# Designing an antibody Fv against a Streptomyces DUF3426 protein

The target was a DUF3426 domain-containing protein from Streptomyces.

Target sequence: MSRTRKGPGRRARAAGVVTAAVLALTAGCAEEDVPPDAASAAEEVKEELREIRDGIVATGDVDVRGTEIDDEGRAVAELAVANSGDETDSYAIQVNFHDGNGDLADVVLVTVSSVAPGDTVRATARSHLDLPERTTAEAVMAVRH

Starting Fv, numbered sequentially along each chain: VH: QVQLQESGPGLVKPSETLSLTCTVSGFIVGDHEWHWVRQAPGKGLEWLGVINVSGSTDYNTPFTSRLTISVDTSKNQFSLKLSSVTAADTAVYYCARDRGSALAHWGQGTLVTVSS VL: EIVLTQSPDFQSVTPKEKVTITCRASQSVGDYLHWYQQKPDQSPKLLIKHASTLESGIPSRFSGSGSGTDFTLTINSLEAEDAATYYCQQSFKDPSTFGQGTKLEIK

Folding the sequences together gives this model.
């Protein structure tokens, strides 16, 4: 059973094409359930993004600074989030990890609270899965709200 | 292992441009984020700026009109130019590599004195 | 700009004692707070990253704690070689900033 929250349609987001197929994975209770594969992770993140009320697509506000593998084997991507708007907004960001063959290997959601106009702040995307050294990351969608 | 080495003139005249180069070994300069930090004699650390993998830069506010950070991938180097220097720009200048937002690798530092 | 205020500015300590240095940020930096050690005539050396993660090769007597605005560097059982100046740095919001430094001397 997925713990994904569904909300009413907020607005006609251009990226609102998200399949409602959401997977329940584990009975984890502390942090987040680990999706069984990248496709499931992508669907969960897309569902979370669709539920944001009054969101503005802001993918251009996000820059991926670099990706490394941490000591636990997880891919870690450093993000910079620059609020190009005129109000303080929070960001929800879909980050895709691709392996050395270019195949989608993981998808995570990153949230950053209360970024003032003109500010640039840092955030970290960490994969659910152990990924190889050649892993790359891309911020494929971001919504500020 | 990883080495960062600052190089450049140790003495610069007022109103001229301070120019430093950081030579990188152990990493490909185009794949990482690089910082410049300075320390006036007897003072604390002052962050100057950063250049990211896309070539975008961010500079500390007092330096936005005088500072340029750039990368030369063919020489595996990145550099700092600080224009219109005064005695207040006398400091030890460090280059550093960003790793997970922390400055994990530092050069040895080079003293630059601004004097007539 | 986020101001980091360290306390104390200076501390003279006896070997084997526990030393605590604090860093207070003027606004939340999450866990994007790092600690550096700088000995005379040397480059800064990263000790702790992201508030509490010990950098590889750093002795376990060093530890960090805190999040948001209040951070602490602790040296459990001070060694003579720990005489140095310590800086906190925030990397959450550009421009990145450093605390003013805390100098530790051995009594």
């Amino acid at each position: 059973m997925s713990r994904t929250r569904k909300g009413p349609g907020r607005r006609a987001r251009a990226a609102g094409v998200v399949t409602a197929a959401v997977l329940a994975l584990t009975a984890g209770c502390a942090e987040e359930d680990v999706p069984p594969d990248a496709a499931s992770a992508a669907e969960e993140v897309k569902e979370e993004l669709r539920e944001i009320r009054d969101g503005i697509v802001a993918t251009g506000d996000v820059d991926v600074r670099g990706t490394e593998i941490d000591d636990e084997g997880r891919a870690v991507a450093e993000l910079a989030v620059a609020n190009s708007g005129d109000e303080t907004d929070s960001y929800a960001i879909q980050v895709n990890f691709h392996d050395g063959n270019g195949d989608l290997a993981d998808v995570v959601l990153v949230t950053v609270s209360s970024v003032a106009p003109g500010d640039t702040v840092r955030a970290t995307a960490r994969s659910h899965l152990d990924l190889p050294e050649r892993t790359t990351a891309e911020a494929v969608m971001a919504v500020r709200h | 292992q990883v080495q960062l080495q600052e190089s450049g003139p140790g003495l610069v005249k007022p109103s001229e441009t301070l120019s430093l180069t950081c030579t990188v070994s152990g990493f490909i300069v185009g794949d990482h984020e690089w910082h410049w930090v300075r320390q006036a004699p007897g003072k604390g650390l002052e962050w100057l700026g950063v250049i990211n993998v896309s070539g975008s830069t961010d500079y500390n506010t007092p330096f936005t009109s005088r500072l340029t950070i750039s990368v030369d991938t063919s020489k595996n180097q990145f550099s700092l130019k600080l224009s219109s220097v005064t005695a207040a720009d006398t400091a030890v200048y460090y280059c550093a590599r960003d790793r997970g937002s922390a400055l994990a690798h530092w050069g040895q530092g080079t003293l630059v004195t601004v004097s007539s | 700009e986020i101001v980091l205020t360290q306390s104390p500015d200076f501390q003279s300590v006896t070997p084997k004692e526990k030393v605590t240095i604090t860093c207070r940020a003027s606004q939340s930096v999450g866990d994007y707070l790092h600690w550096y050690q700088q000995k005379p005539d040397q480059s800064p050396k990263l000790l702790i990253k992201h508030a509490s993660t010990l950098e590889s090769g750093i002795p376990s007597r060093f530890s960090g704690s805190g999040s948001g605005t209040d951070f602490t560097l602790t040296i459990n059982s001070l060694e003579a070689e720990d005489a140095a100046t310590y800086y906190c740095q925030q990397s959450f919001k550009d421009p990145s900033t450093f605390g003013q430094g805390t100098k530790l001397e051995i009594k």

All structures and outcomes below were predicted by a structural model and remain unverified by experiment.

## CDR-H3 and the strand around target E68

Trial 1 made the change VH G100L in CDR-H3 and came out far ahead of the start in the prediction. The starting Fv could not be placed reliably on the target, whereas L100 rested against target E68 and V76. Leucine probably supplied a nonpolar surface that glycine lacked, and may have steadied the loop. This variant became the reference, the running best on which further changes were made.

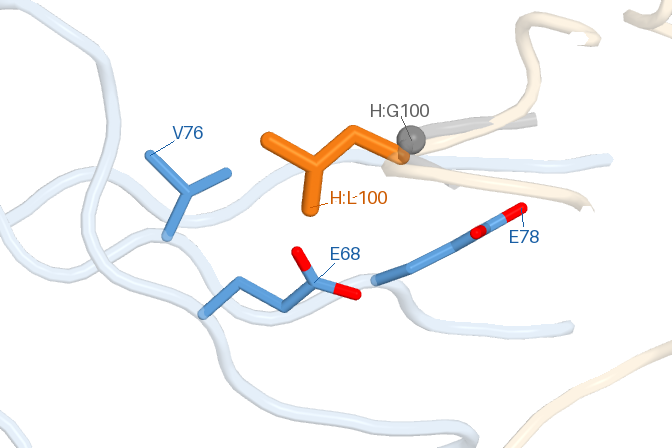
VH G100L near target E68, V76 and E78, with the old residue gray, the new one orange and target residues blue. Each close-up shows one of several predicted models, with close polar atoms joined by dashes; a bond that most other predictions lack is treated as absent in the text.

Trial 2 combined VH R99G, VH L100N and VL S28Y, and ranked worse than the reference. R99 had formed salt bridges with target E68 and D71 and a hydrogen bond to the I69 backbone; glycine only grazed E68. N100 still reached target E68 and V76, and Y28 in CDR-L1 found target V17. Removing the arginine was a plausible cost, although it was not tested alone.

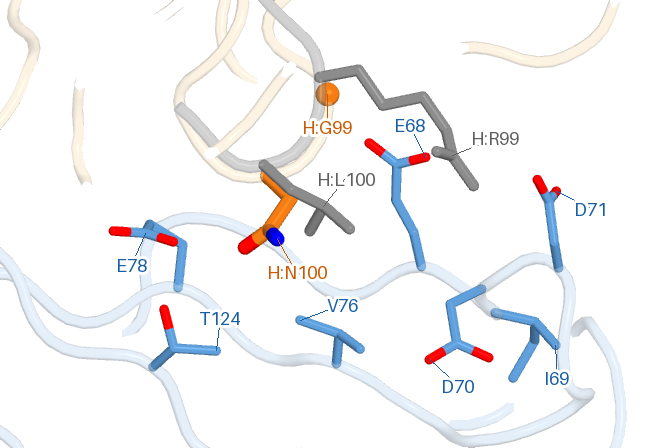
VH L100N and R99G beside target E68, I69, D71 and V76.

With VH R99S, VL S28H and VL D94L, trial 3 was far inferior by the score. S99 hydrogen-bonded to target E68 but could not replace the arginine's salt bridges. In CDR-L3, L94 lay against target T120 and gave up the aspartate's bridge to R122, while H28, like the serine, had no lasting contact. Losing charge pairs on both chains may explain the drop.

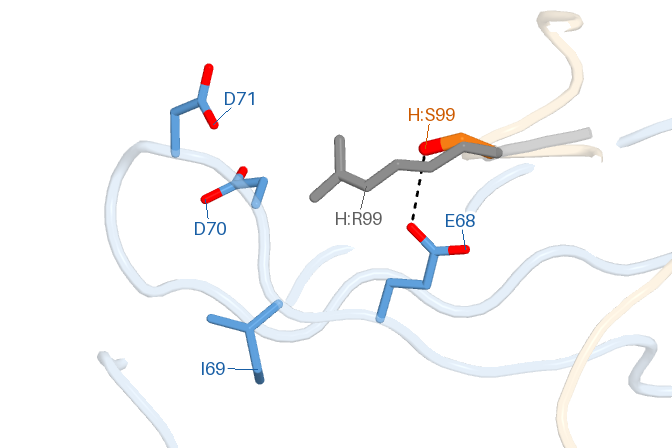
VH R99S with target E68 through D71.

Trial 4, VH R99Y alone, outperformed the reference in silico and replaced it. Tyrosine preserved the packing against target E68 and the bond to the I69 backbone, and it hydrogen-bonded to D71. As the Fv shifted, VH V53 paired with the backbone of target R65. A positive charge was evidently dispensable at VH 99 if the side chain could reach and bond along this strand.

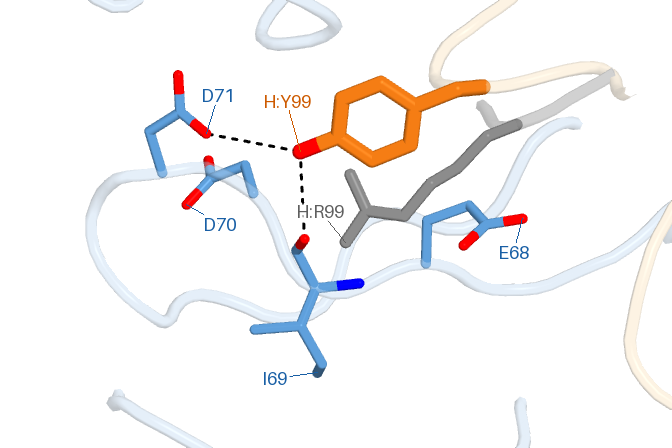
VH R99Y alongside target E68, I69, D70 and D71.

## The VH loops around target R65, E68 and E78

Trial 5 introduced VH V53E, VH Y99L and VL D94M, and the modelled interaction got much weaker. No dependable binding arrangement emerged. In the reference, V53 in CDR-H2 had covered target R65 and G66, Y99 had bonded to target I69 and D71, and D94 had paired with target R122. Leucine and methionine could not offer those polar side-chain contacts, but no single change could be blamed.

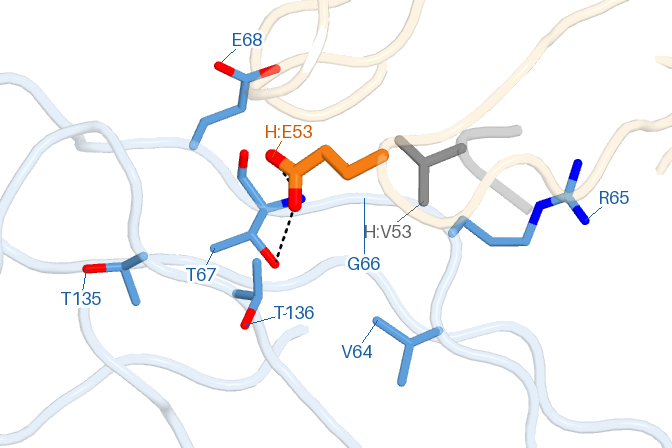
VH V53E near target V64, R65 and G66.

Trial 6 brought together VH V53S, R97Y and S101Y. It ranked far worse, again leaving the Fv's placement uncertain. Besides altering the valine beside target R65, it removed the charge with which R97 had paired with target E68, and put a ring where S101 had only brushed target E78. Either lost attraction or crowding could have contributed.

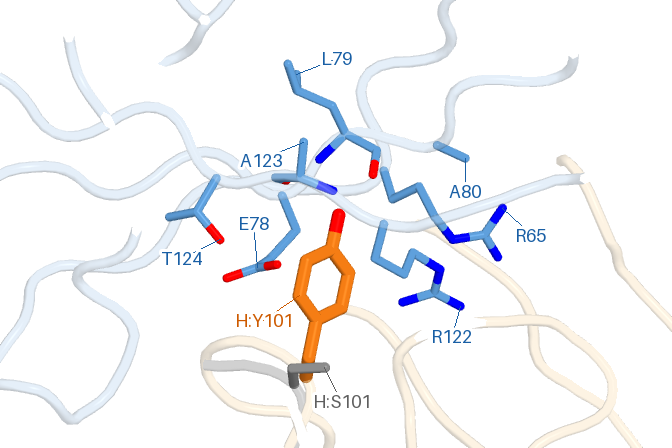
VH S101Y, laid onto the earlier design's pose, near target E78, R122 and T124.

In trial 7, VH H32R, V50D and N52A came out ahead in the prediction, and all were carried forward. V50 had scarcely reached target R65 and R122, whereas D50 formed salt bridges with both, a natural match for a basic patch. R32 in CDR-H1 turned a hydrogen bond to target E68 into a salt bridge. A52 stayed against target R65 but lost the asparagine's bond to D63. This trial alone could not apportion the gain.

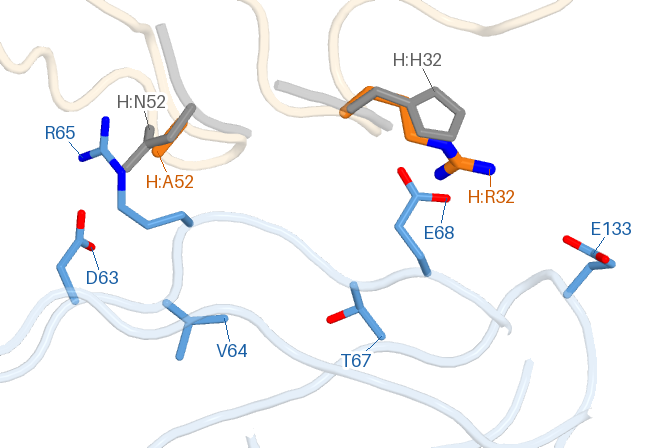
VH N52A and H32R with target D63, R65 and E68.

VH S101R, in trial 8, ranked about level with the reference and was not kept. Arginine leaned on target E78 and R122, making fuller contact than serine had. Its positive charge also sat close to that of R122, so repulsion may have cancelled the benefit.

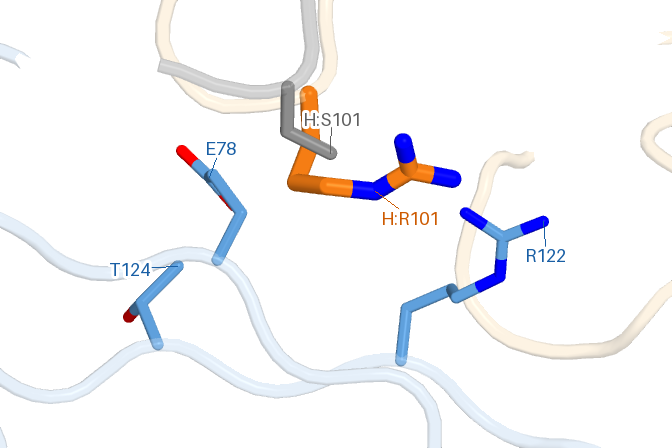
VH S101R among target E78, R122 and T124.

## CDR-L3 and the strand around target R122

Trial 9 tested VH A52K with VL F92W and D94G, and fell far behind in the prediction. The model settled on no trustworthy complex. F92 and D94 had made backbone hydrogen bonds to target R122 and T120, respectively. Flexible glycine might have loosened that pairing, and lysine might have been repelled by target R65, but neither effect was isolated.

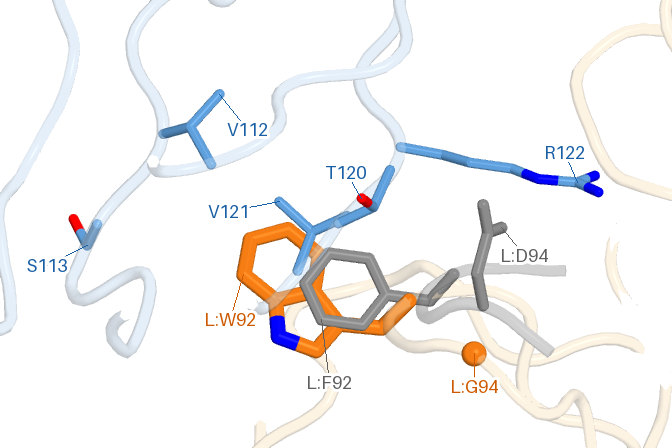
VL F92W and D94G by target T120, V121 and R122.

Trial 10 made only VL F92Y and was essentially tied by the score, so phenylalanine stayed. Either ring lay against target V121, and the backbone bond to target R122 persisted. The extra hydroxyl appeared to be tolerated without adding much.

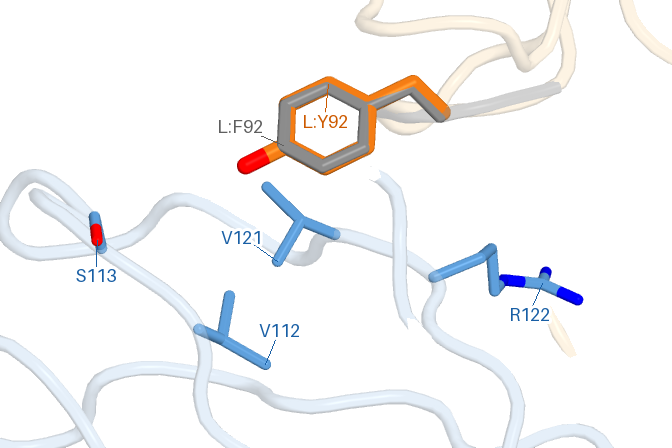
VL F92Y near target V121 and R122, with the old binder laid onto the new pose.

Trial 11 joined VH S101E to VL F92I and D94W, and underperformed heavily in silico. W94 spread over target R65, A80 and T120 through R122, but the aspartate's salt bridge to R122 was gone, as was that of VH D50. I92 lost the packing against target V121, and E101 brought a negative charge close to target E78. The added contact surface apparently could not make up for poorer charge matching.

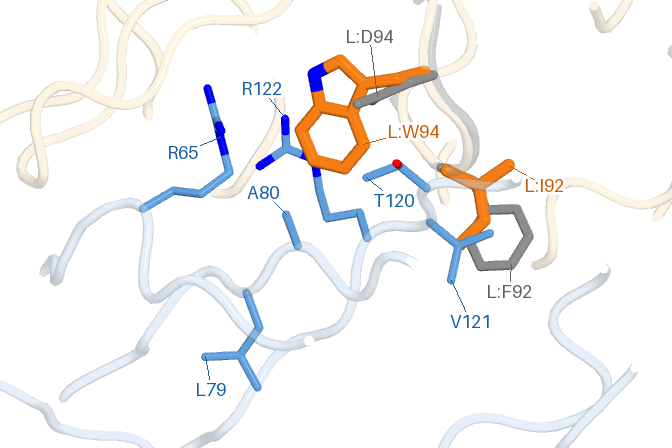
VL D94W and F92I with target R65, A80 and T120 through R122.

## CDR-H2 and the target's arginines

Trial 12 reversed an earlier change with VH D50V and ranked worse. Valine hardly reached target R65 and R122, so the aspartate's salt bridges vanished, along with the hydrogen bonds from VH S56 to R65. This single change supported the inference that D50 had contributed to the gain in trial 7.

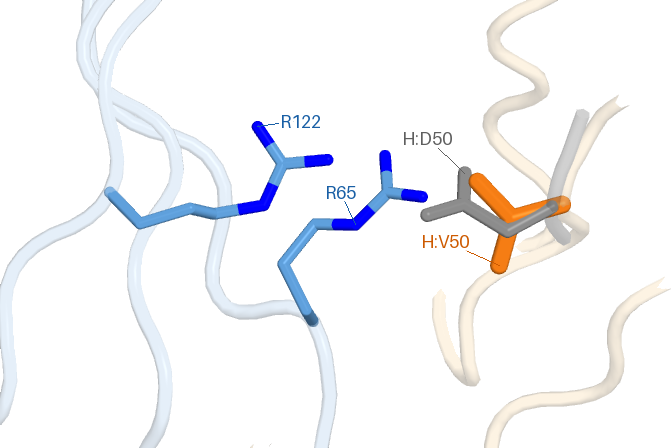
VH D50V facing target R65 and R122.

After VH A52W in trial 13, the modelled interaction became much weaker. Tryptophan touched target R65 as alanine had, but the Fv moved and VH S56 lost its bonds to that arginine. The contacts did not fully explain so large a drop; the ring was possibly too bulky for the site.

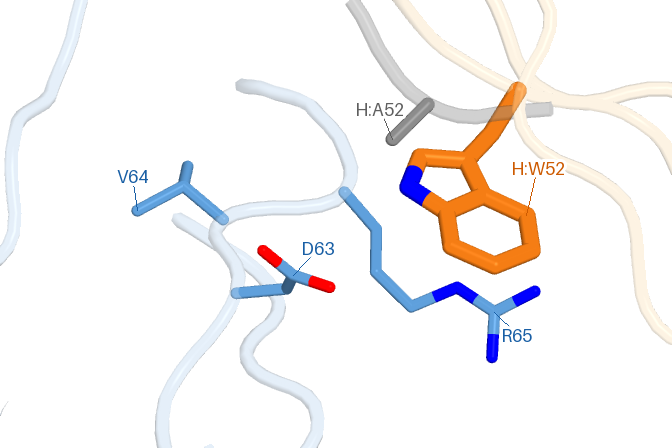
VH A52W next to target D63, V64 and R65.

## Loops across the target's strands

Trial 14, VH L100R, proved inferior by the score. Leucine had lain against target D70 and V76, while arginine kept only D70 and formed no salt bridge with it. VH Y99 also lost its bond to the target I69 backbone. Despite the acidic surroundings, this position seemed to prefer a nonpolar side chain.

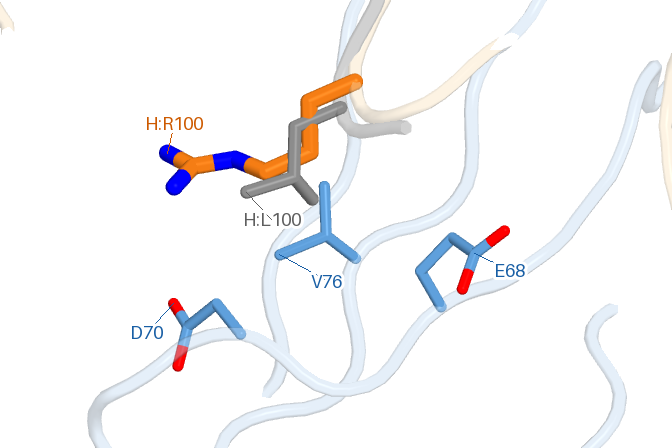
VH L100R near target E68, D70 and V76.

Trial 15 combined VH R32H, A52G and D98H, ranked better, and became the reference. D98 had held a negative charge near target E78, whereas H98 packed against that residue, plausibly relieving repulsion. H32 returned from a salt bridge to a hydrogen bond with target E68, and G52 only skimmed target R65. In the shifted complex, VH S54 bonded to target D63 and VH Y99 let go of target D71. Credit belonged to the changes as a set.

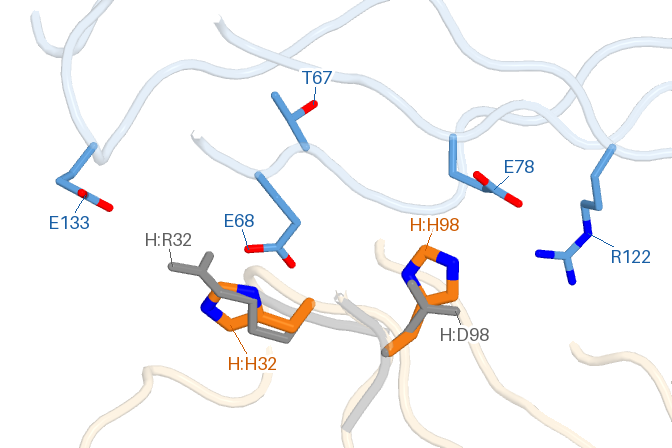
VH D98H and R32H with target E68, E78 and R122.

Trial 16 made VH V53K, VH S101D and VL F92H, and came out behind in the prediction. K53 kept the backbone pairing with target R65 but lost contact with G66. D101 exchanged serine's hydrogen bond to target E78 for a close approach of like charges. H92 left target V121 for R10, and VL Y32 lost contacts with target R122 and T124. Repulsion and looser VL packing were both possible causes.

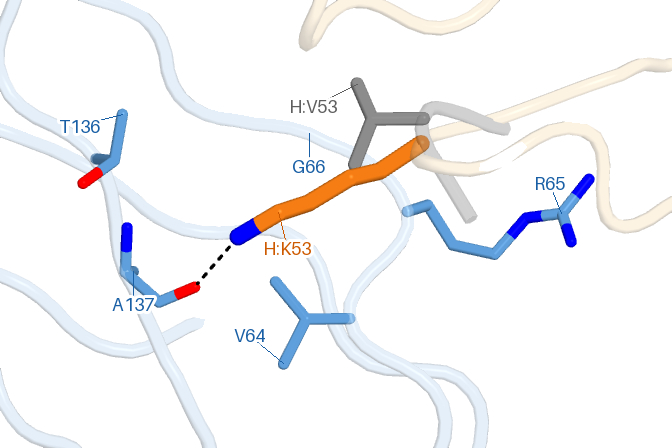
VH V53K near target V64, R65, G66 and A137.

## The interface as a whole

The best design overall came from trial 15 and ranked far better than the start, with a confidently predicted interface. It carried VH V50D, N52G, D98H, R99Y and G100L, with VL unchanged.

Final sequences: VH: QVQLQESGPGLVKPSETLSLTCTVSGFIVGDHEWHWVRQAPGKGLEWLGDIGVSGSTDYNTPFTSRLTISVDTSKNQFSLKLSSVTAADTAVYYCARHYLSALAHWGQGTLVTVSS VL: EIVLTQSPDFQSVTPKEKVTITCRASQSVGDYLHWYQQKPDQSPKLLIKHASTLESGIPSRFSGSGSGTDFTLTINSLEAEDAATYYCQQSFKDPSTFGQGTKLEIK

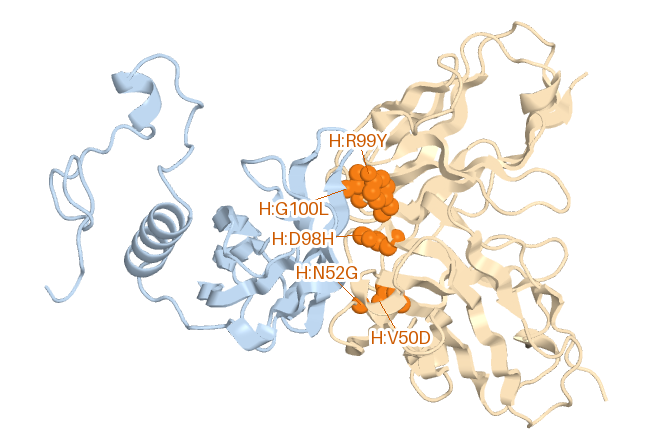
The final complex, with the target pale blue, the binder pale orange and side chains that differ from the start as orange spheres.

Along the target's acidic stretch, the predictions favored nonpolar leucine at VH 100, against target D70 and V76, and tyrosine at VH 99, able to cover target E68 and bond to the I69 backbone. VH R97 and H32 gave target E68 its polar partners, while VH H98 and S101 met target E78 without bringing negative charge.

At target R65 and R122, the predictions favored acidic side chains: VH D50, whose value was tested alone, accompanied by VH E33 and D58. Nearby, the better designs had a small residue at VH 52 and kept valine at VH 53, paired with the target backbone.

On VL, the favored arrangement had phenylalanine or tyrosine at 92, against target V121, and aspartate at 94, both making backbone bonds to the target strand. VL K93 paired with target D119, and VL Y32 held target R122 and T124.

The predictions argued against tryptophan at VH 52, glycine or arginine at VH 100, and removing the acid at VH 50. With less certainty, because the changes came in groups, they also disfavored short or purely nonpolar side chains at VH 99, acids at VH 98 or 101, and replacing VH V53, VH R97 or VL D94.